# Interface replacements in an antibody Fv against the Ras-associating domain of Rap guanine nucleotide exchange factor 2

Our target was the Ras-associating domain of human Rap guanine nucleotide exchange factor 2: PDQVLRVFKADQQSRYIMISKDTTAKEVVIQAIREFAVTATPDQYSLCEVSVTPEGVIKQRRLPDQLSKLADRIQLSGRYYLKNNME

We started from this Fv: VH: QVQLVQSGAEVKKPGASVKVSCKAFGYTDNKSLMHWVRQAPGQGLEWVGWIFEASDVTNYAQKFQGRVTMTRDTSISTAYMELSRLRSDDTAVYYCARDNEDHDDFDIWGQGTMVTVSS VL: DIQMTQSPSSVSASVGDRVTIACRASESVINDVNWYQQRPGKAPQLLIYAASKLQSGVPSRFSGSGSGTDFTLTINSLQPEDFATYYCQQDSIFLWTFGGGTKLEIK

Co-folded model of the target and the binder:
Amino acid sequence: PDQVLRVFKADQQSRYIMISKDTTAKEVVIQAIREFAVTATPDQYSLCEVSVTPEGVIKQRRLPDQLSKLADRIQLSGRYYLKNNME
Amino acid sequence: QVQLVQSGAEVKKPGASVKVSCKAFGYTDNKSLMHWVRQAPGQGLEWVGWIFEASDVTNYAQKFQGRVTMTRDTSISTAYMELSRLRSDDTAVYYCARDNEDHDDFDIWGQGTMVTVSS
Amino acid sequence: DIQMTQSPSSVSASVGDRVTIACRASESVINDVNWYQQRPGKAPQLLIYAASKLQSGVPSRFSGSGSGTDFTLTINSLQPEDFATYYCQQDSIFLWTFGGGTKLEIK
Repeated sequence: PDQVLRVFKADQQSRYIMISKDTTAKEVVIQAIREFAVTATPDQYSLCEVSVTPEGVIKQRRLPDQLSKLADRIQLSGRYYLKNNME
Repeated sequence: QVQLVQSGAEVKKPGASVKVSCKAFGYTDNKSLMHWVRQAPGQGLEWVGWIFEASDVTNYAQKFQGRVTMTRDTSISTAYMELSRLRSDDTAVYYCARDNEDHDDFDIWGQGTMVTVSS
Repeated sequence: DIQMTQSPSSVSASVGDRVTIACRASESVINDVNWYQQRPGKAPQLLIYAASKLQSGVPSRFSGSGSGTDFTLTINSLQPEDFATYYCQQDSIFLWTFGGGTKLEIK
């Protein structure tokens, strides 16, 4: 069944993006650009996964464009960001 | 400023159903989750579930799975929570709540709807 | 499900006191912990979001801290209007989980 992913921008605004098992990180970027009304092409952005380890260390990971099964990755301790590739 | 206004108090018998409404007023062009939270008299806050306002995707707390249905009517900016097969321990104030459009906090709550289940 | 264990369940304090309320998550979270104040007969009101950020209009005597599993709410120089029940909450798209609450009473 479908799921919802919360995607943030750097200013901490967020949008909810509907995902299925086959939805890729690039497809999320495309939708997030649309939902945020960002004037940009999808190639300028990535979906960035931010999580915390049990020790409290912040980890950031830019997801590959073709990565799917995003619902399996969603953790209560993490966030997803629309991140400009030039930052 | 967004405001959530809920339907009035309800008195129900065990075995009945109740449907509570939550109408949004004010400007919003964001698609968000509408959460439902209940609070039995003298008790803490208990999350019931959420509905995605843009669709029919829902997520219910396990305790309520099979008894709760959340729906929405975007044409009138209204969300609904229906709880069936009511029991006396469903007596509570039911709140709707959603996030603030300007940032990701959750400071927008309805006024609450008292549902009393008694024989 | 993440459980939020809140302590103490109640605290008695005087105006001017400093009060600290603790909340522990059963799993590590980044900073998706909110704090609410609830006065009798009213809906909860957000005080702190993202573990440490003050909601607009909240007095600076309120502060939040923590990350991972351990979070605190501190009220410096308690005022008469601060006597209420306080809840921590883990905020996620899967579920909201509330602590059991801390009732703050005047001594």

All structures and binding effects here were predicted by a model, and none should be taken as an experimental result.

## Round 1: H:E101->P and H:D102->G

We began in CDR-H3 with H:E101->P and H:D102->G (H: and L: mark the heavy and light chains, target residues have no prefix, and each chain is numbered sequentially). H:E101 had no lasting target contact, and H:D102 only grazed Q13.

Predicted affinity rose, and this variant became the parent sequence, the best so far and the base for further replacements. H:P101 lay against S14, R15 and Y16, and H:G102 brushed S14, although H:D99 lost its salt bridge to R6. Proline beside a flexible glycine may have fitted the loop to this target strand, but their contributions were not separated.

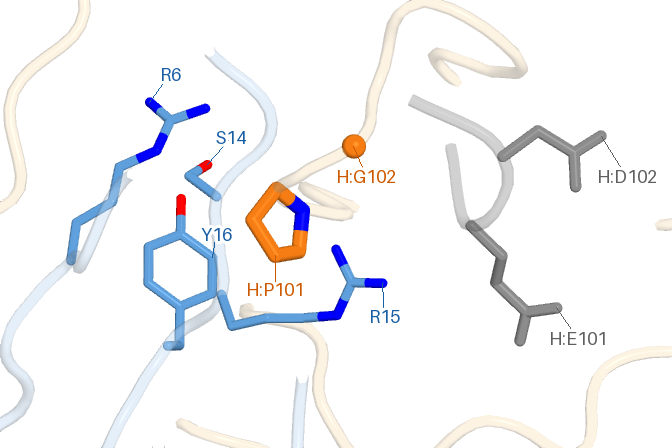
H:E101->P and H:D102->G near R6, S14, R15 and Y16, with the old binder laid onto the new pose, old side chains gray, new ones orange and target residues blue. In every panel, a dashed line is a polar contact in that particular model; the description keeps to bonds found in a majority of the models.

## Round 2: L:N31->Y, L:S92->I and L:I93->F

On the light chain came L:N31->Y in CDR-L1, with L:S92->I and L:I93->F in CDR-L3. L:N31 had hydrogen-bonded to R79, L:S92 had touched L76, and L:I93 had met V4 and Y16.

The result was a large predicted loss, so the parent sequence stayed. L:Y31 still engaged R79, L:I92 met S77 and G78, and L:F93 lay among I74, L76, S77, G78 and Y80. Position L:93 had left V4 and Y16, and perhaps three larger side chains were too much for these loops.

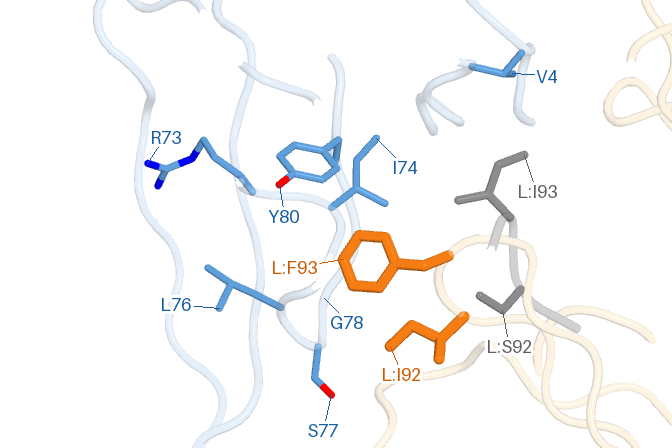
L:I93->F and L:S92->I with V4, I74, L76, S77, G78 and Y80.

## Round 3: L:F94->M

L:F94->M changed a CDR-L3 ring that had rested on I74, Q75 and L76.

Computed binding went up slightly, and the methionine was carried forward. It reached V4 and Y16 instead, while L:I93 gave up both. A flexible hydrophobic chain probably suited that patch, and the trade with its neighbour may explain why the gain was small.

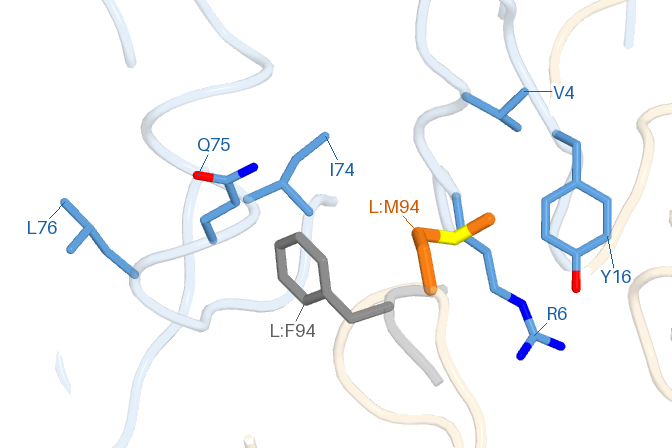
L:F94->M with V4, R6, Y16, I74, Q75 and L76.

## Round 4: H:H103->Y, H:D104->G and L:D32->S

Next, H:H103->Y and H:D104->G in CDR-H3 accompanied L:D32->S in CDR-L1. Neither heavy-chain residue had a persistent target partner, whereas L:D32 had a salt bridge to R79.

The modelled interface improved, and all three entered the parent sequence. H:Y103 contacted Q13 and made a backbone hydrogen bond to R6, H:G104 lightly touched R6 and Y16, and L:S32 hydrogen-bonded to R79. A closer CDR-H3 fit may have outweighed the lost salt bridge, though we could credit no single replacement.

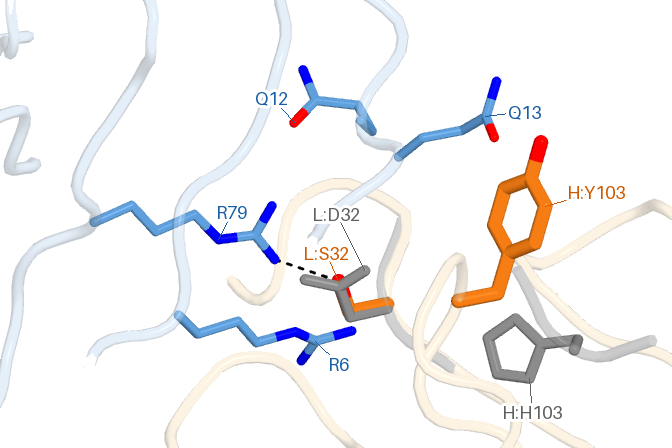
L:D32->S and H:H103->Y near R6, Q12, Q13 and R79, with the old binder laid onto the new pose.

## Round 5: L:I30->F

L:I30->F put a ring in CDR-L1, where isoleucine had leaned on Q12 and R79.

Predicted affinity probably fell, and the replacement was not kept. Phenylalanine retained R79 but exchanged Q12 for V50, possibly a poorer fit for this loop.

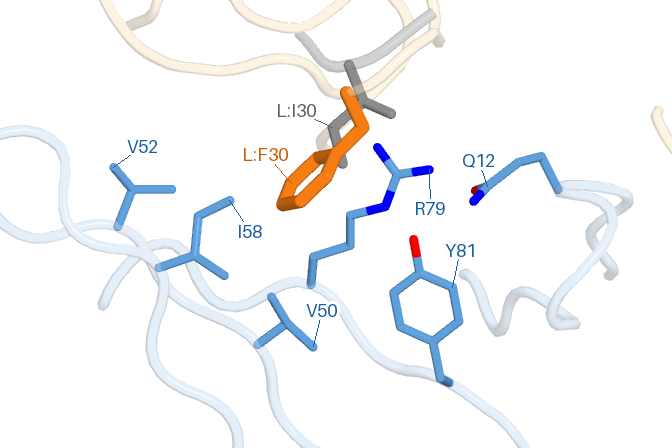
L:I30->F with Q12, V50, V52, I58, R79 and Y81.

## Round 6: H:F52->L and H:G104->D

Here H:F52->L in CDR-H2 was paired with H:G104->D, which restored the earlier aspartate. The phenylalanine had covered V4, Y16 and M18, and the glycine had just reached R6 and Y16.

The modelled interface deteriorated sharply, and both were dropped. H:L52 only skimmed V4, and H:D104 scarcely reached Q12. The pose shifted, and H:K31 lost its salt bridge to E35 and sat near the like-charged R15. Less hydrophobic cover, a charged side chain in place of glycine, or both could have been responsible.

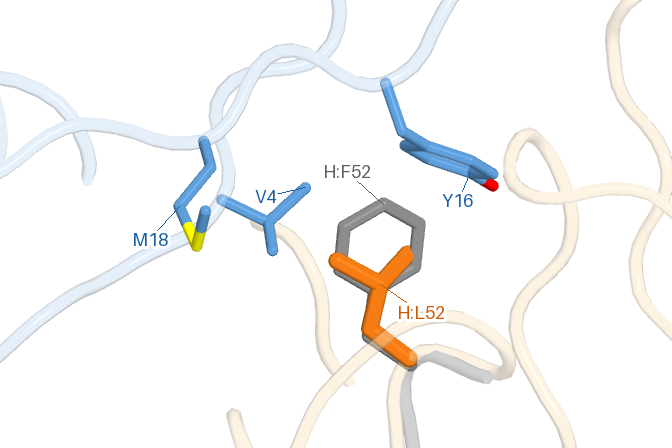
H:F52->L with V4, Y16 and M18.

## Round 7: H:S55->V, L:I30->Y and L:S92->W

This round combined H:S55->V in CDR-H2 with L:I30->Y and L:S92->W. Beforehand, H:S55 touched M18, L:I30 touched Q12 and R79, and L:S92 hydrogen-bonded to R79.

The set was predicted to be deleterious, with some doubt, and the parent sequence stood. H:V55 kept M18, L:Y30 moved to I58, and L:W92 spread over V50 to V52 and S77 to R79. That broad contact may not have repaid the losses, since H:F52 left Y16 and M18, and R79 lost its hydrogen bonds with L:V29 and position L:92.

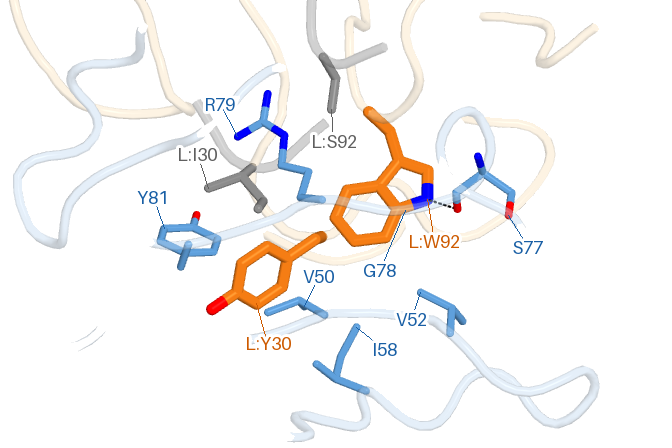
L:S92->W and L:I30->Y with V50, V52, I58, S77, G78 and R79.

## Round 8: L:M94->L

L:M94->L placed a branched side chain where methionine by now contacted V4, R6 and Y16.

Computed binding went down, so methionine stayed. Leucine touched the same residues, and its own contacts did not explain the result. The pose shifted, however, parting H:F52 from M18 and breaking the L:V29 backbone bond to R79, which suggested an indirect cost.

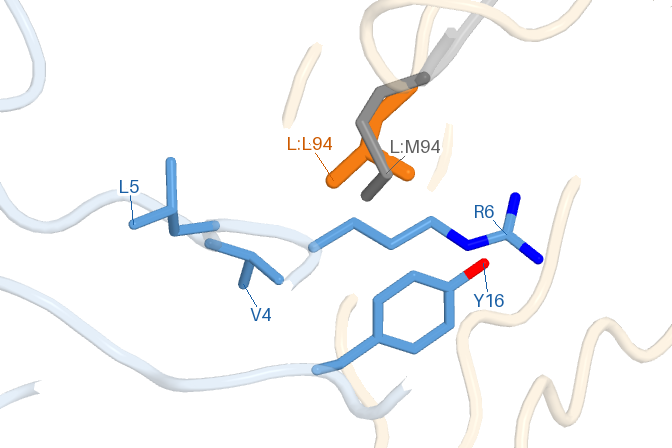
L:M94->L with V4, L5, R6 and Y16.

## Round 9: L:I30->F and L:M94->L

L:I30->F and L:M94->L then came together. In the parent sequence, L:I30 met Q12 and R79, and L:M94 met V4, R6 and Y16.

The pair was predicted to be roughly neutral and was not adopted. L:L94 kept methionine's partners, L:F30 covered V50 to V52, G78 and R79, and H:Y103 gained hydrogen bonds to the backbone of D11 and Q12. These additions may have offset losses elsewhere. Adding up the two single results would have misled us.

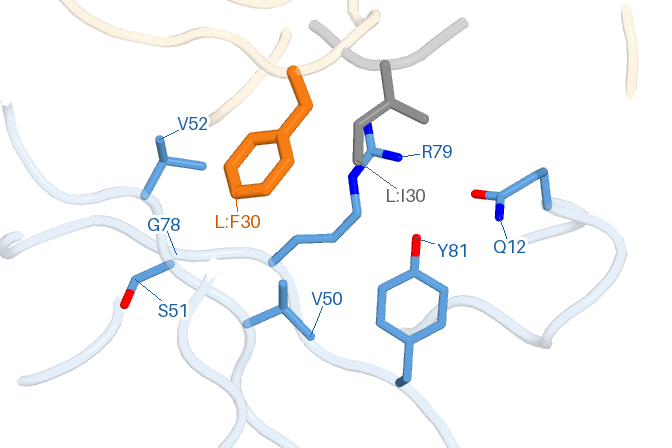
L:I30->F with Q12, V50, S51, V52, G78 and R79.

## Round 10: L:D91->G

L:D91->G removed a CDR-L3 side chain. The aspartate had held R6 through both a salt bridge and a backbone hydrogen bond.

Predicted affinity hardly moved, and the parent sequence was retained. Glycine preserved the backbone bond, while L:E27 gained a hydrogen bond to S77 and L:I93 reached L76. The salt bridge apparently added little, or the new contacts made up for it.

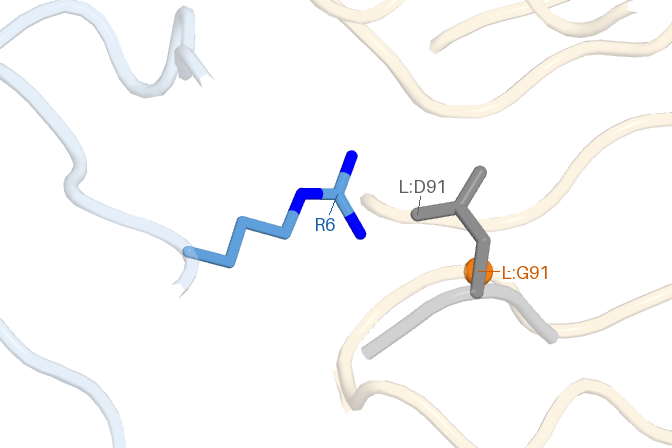
L:D91->G beside R6.

## Round 11: H:F52->W

Back in CDR-H2, H:F52->W enlarged the ring that lay across V4, Y16 and M18.

This was probably a predicted loss, and phenylalanine remained. Tryptophan kept V4 and Y16 but missed M18, so the patch seemed to favor a particular shape over sheer aromatic size.

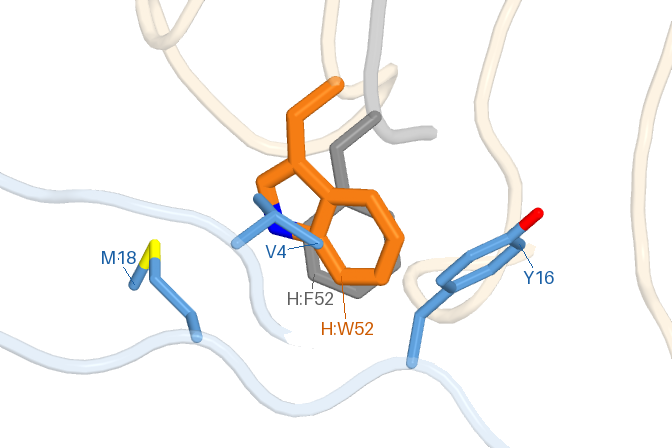
H:F52->W with V4, Y16 and M18.

## Round 12: H:K31->Y and L:D91->Y

H:K31->Y in CDR-H1 and L:D91->Y each replaced a charge with tyrosine. The lysine had formed a salt bridge with E35 on a target helix, and the aspartate another with R6.

The modelled interface deteriorated, and neither was kept. The tyrosines rested against those same partners, and the backbone bond to R6 survived, but both salt bridges were gone. Since glycine had been tolerated at L:91, the likelier causes were the loss of lysine or the added bulk.

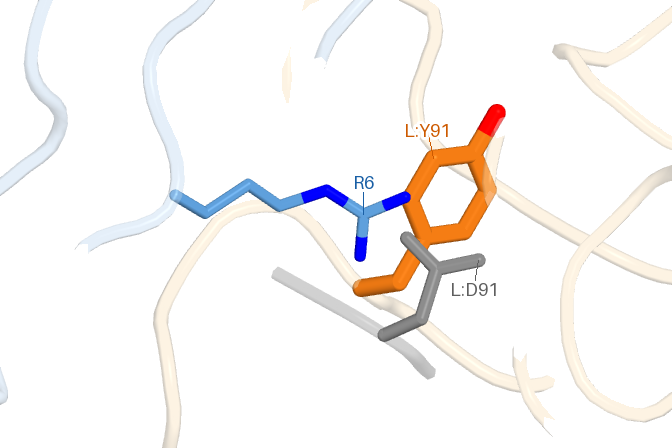
L:D91->Y beside R6.

## Round 13: H:K31->N, H:F52->M and L:D91->E

H:K31->N, H:F52->M and L:D91->E changed, respectively, the lysine paired with E35, the ring over V4, Y16 and M18, and the aspartate holding R6.

Computed binding went down steeply, leaving the parent sequence in place. H:N31 hydrogen-bonded to E35 and the Y16 backbone, H:M52 kept only Y16, and L:E91 retained the R6 salt bridge without the backbone bond. Reduced cover at H:52 matched the leucine and tryptophan variants, but any of the three replacements could have contributed.

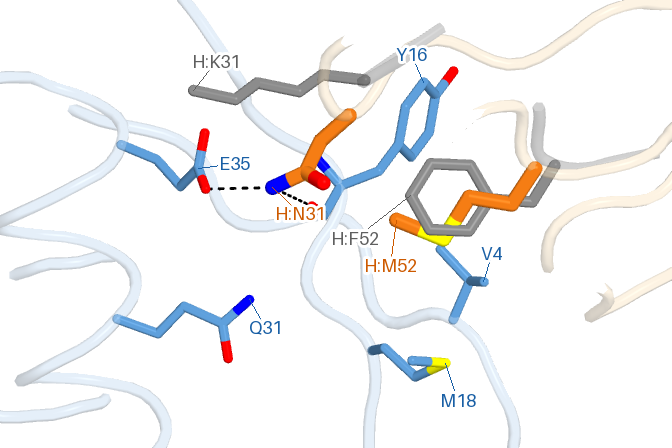
H:K31->N and H:F52->M with V4, Y16, M18, Q31 and E35.

## Round 14: L:V29->I and L:I30->Y

L:V29->I and L:I30->Y enlarged adjacent CDR-L1 residues. L:V29 had made a backbone hydrogen bond to R79, and L:I30 had contacted Q12 and R79.

Predicted affinity fell, and the pair was set aside. L:Y30 reached V50, I58, R79 and Y81, while L:I29 merely brushed V52 and lost the backbone bond. Both L:30 and L:N31 left Q12, so the extra bulk may have seated the loop less favorably.

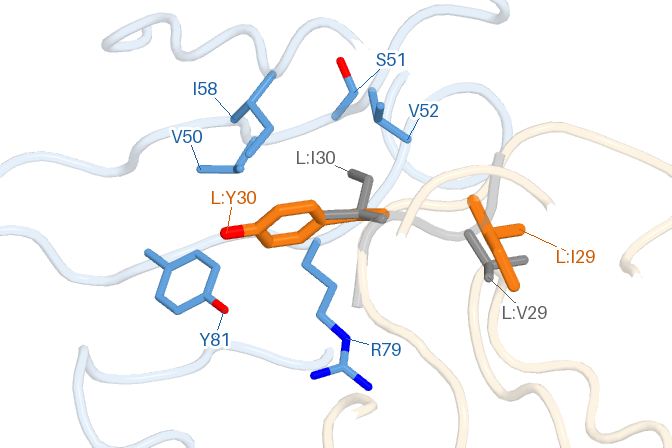
L:I30->Y and L:V29->I near V50, V52, I58, R79 and Y81, with the old binder laid onto the new pose.

## What the predictions favored

The best design was the parent sequence from round 4: VH: QVQLVQSGAEVKKPGASVKVSCKAFGYTDNKSLMHWVRQAPGQGLEWVGWIFEASDVTNYAQKFQGRVTMTRDTSISTAYMELSRLRSDDTAVYYCARDNPGYGDFDIWGQGTMVTVSS VL: DIQMTQSPSSVSASVGDRVTIACRASESVINSVNWYQQRPGKAPQLLIYAASKLQSGVPSRFSGSGSGTDFTLTINSLQPEDFATYYCQQDSIMLWTFGGGTKLEIK

It carried H:E101->P, H:D102->G, H:H103->Y, H:D104->G, L:D32->S and L:F94->M. Together they gave a large predicted gain over the start, with moderate confidence in the modelled interface.

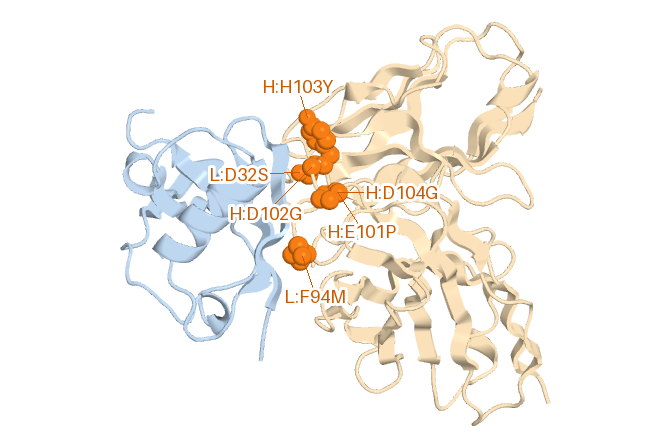
The whole final complex, with the target pale blue, the binder pale orange and side chains that differ from the start as orange spheres.

So what did this target want? The predictions favored hydrophobic cover of the strand residues V4, Y16 and M18, with phenylalanine at H:52 and, by a slight margin over phenylalanine, methionine at L:94. H:L33, H:W50, H:V57 and L:W96 also touched this patch but were never varied. In CDR-H3, the preference was for a less acidic run of proline, glycine, tyrosine and glycine at H:101 to H:104, whose backbone hydrogen-bonded to S14 and R6.

Around that core, the favored design placed lysine at H:31 opposite E35 and held R79 through serines at L:32 and L:92 and the backbone of L:V29, though these positions were only varied in combinations. At L:91, the charge appeared dispensable in a variant that kept the backbone bond to R6.

The predictions argued against replacing H:F52 or loading CDR-L1 and CDR-L3 with larger rings. Those light-chain rings often touched more of the target, yet the variants carrying them were at best neutral in computed binding.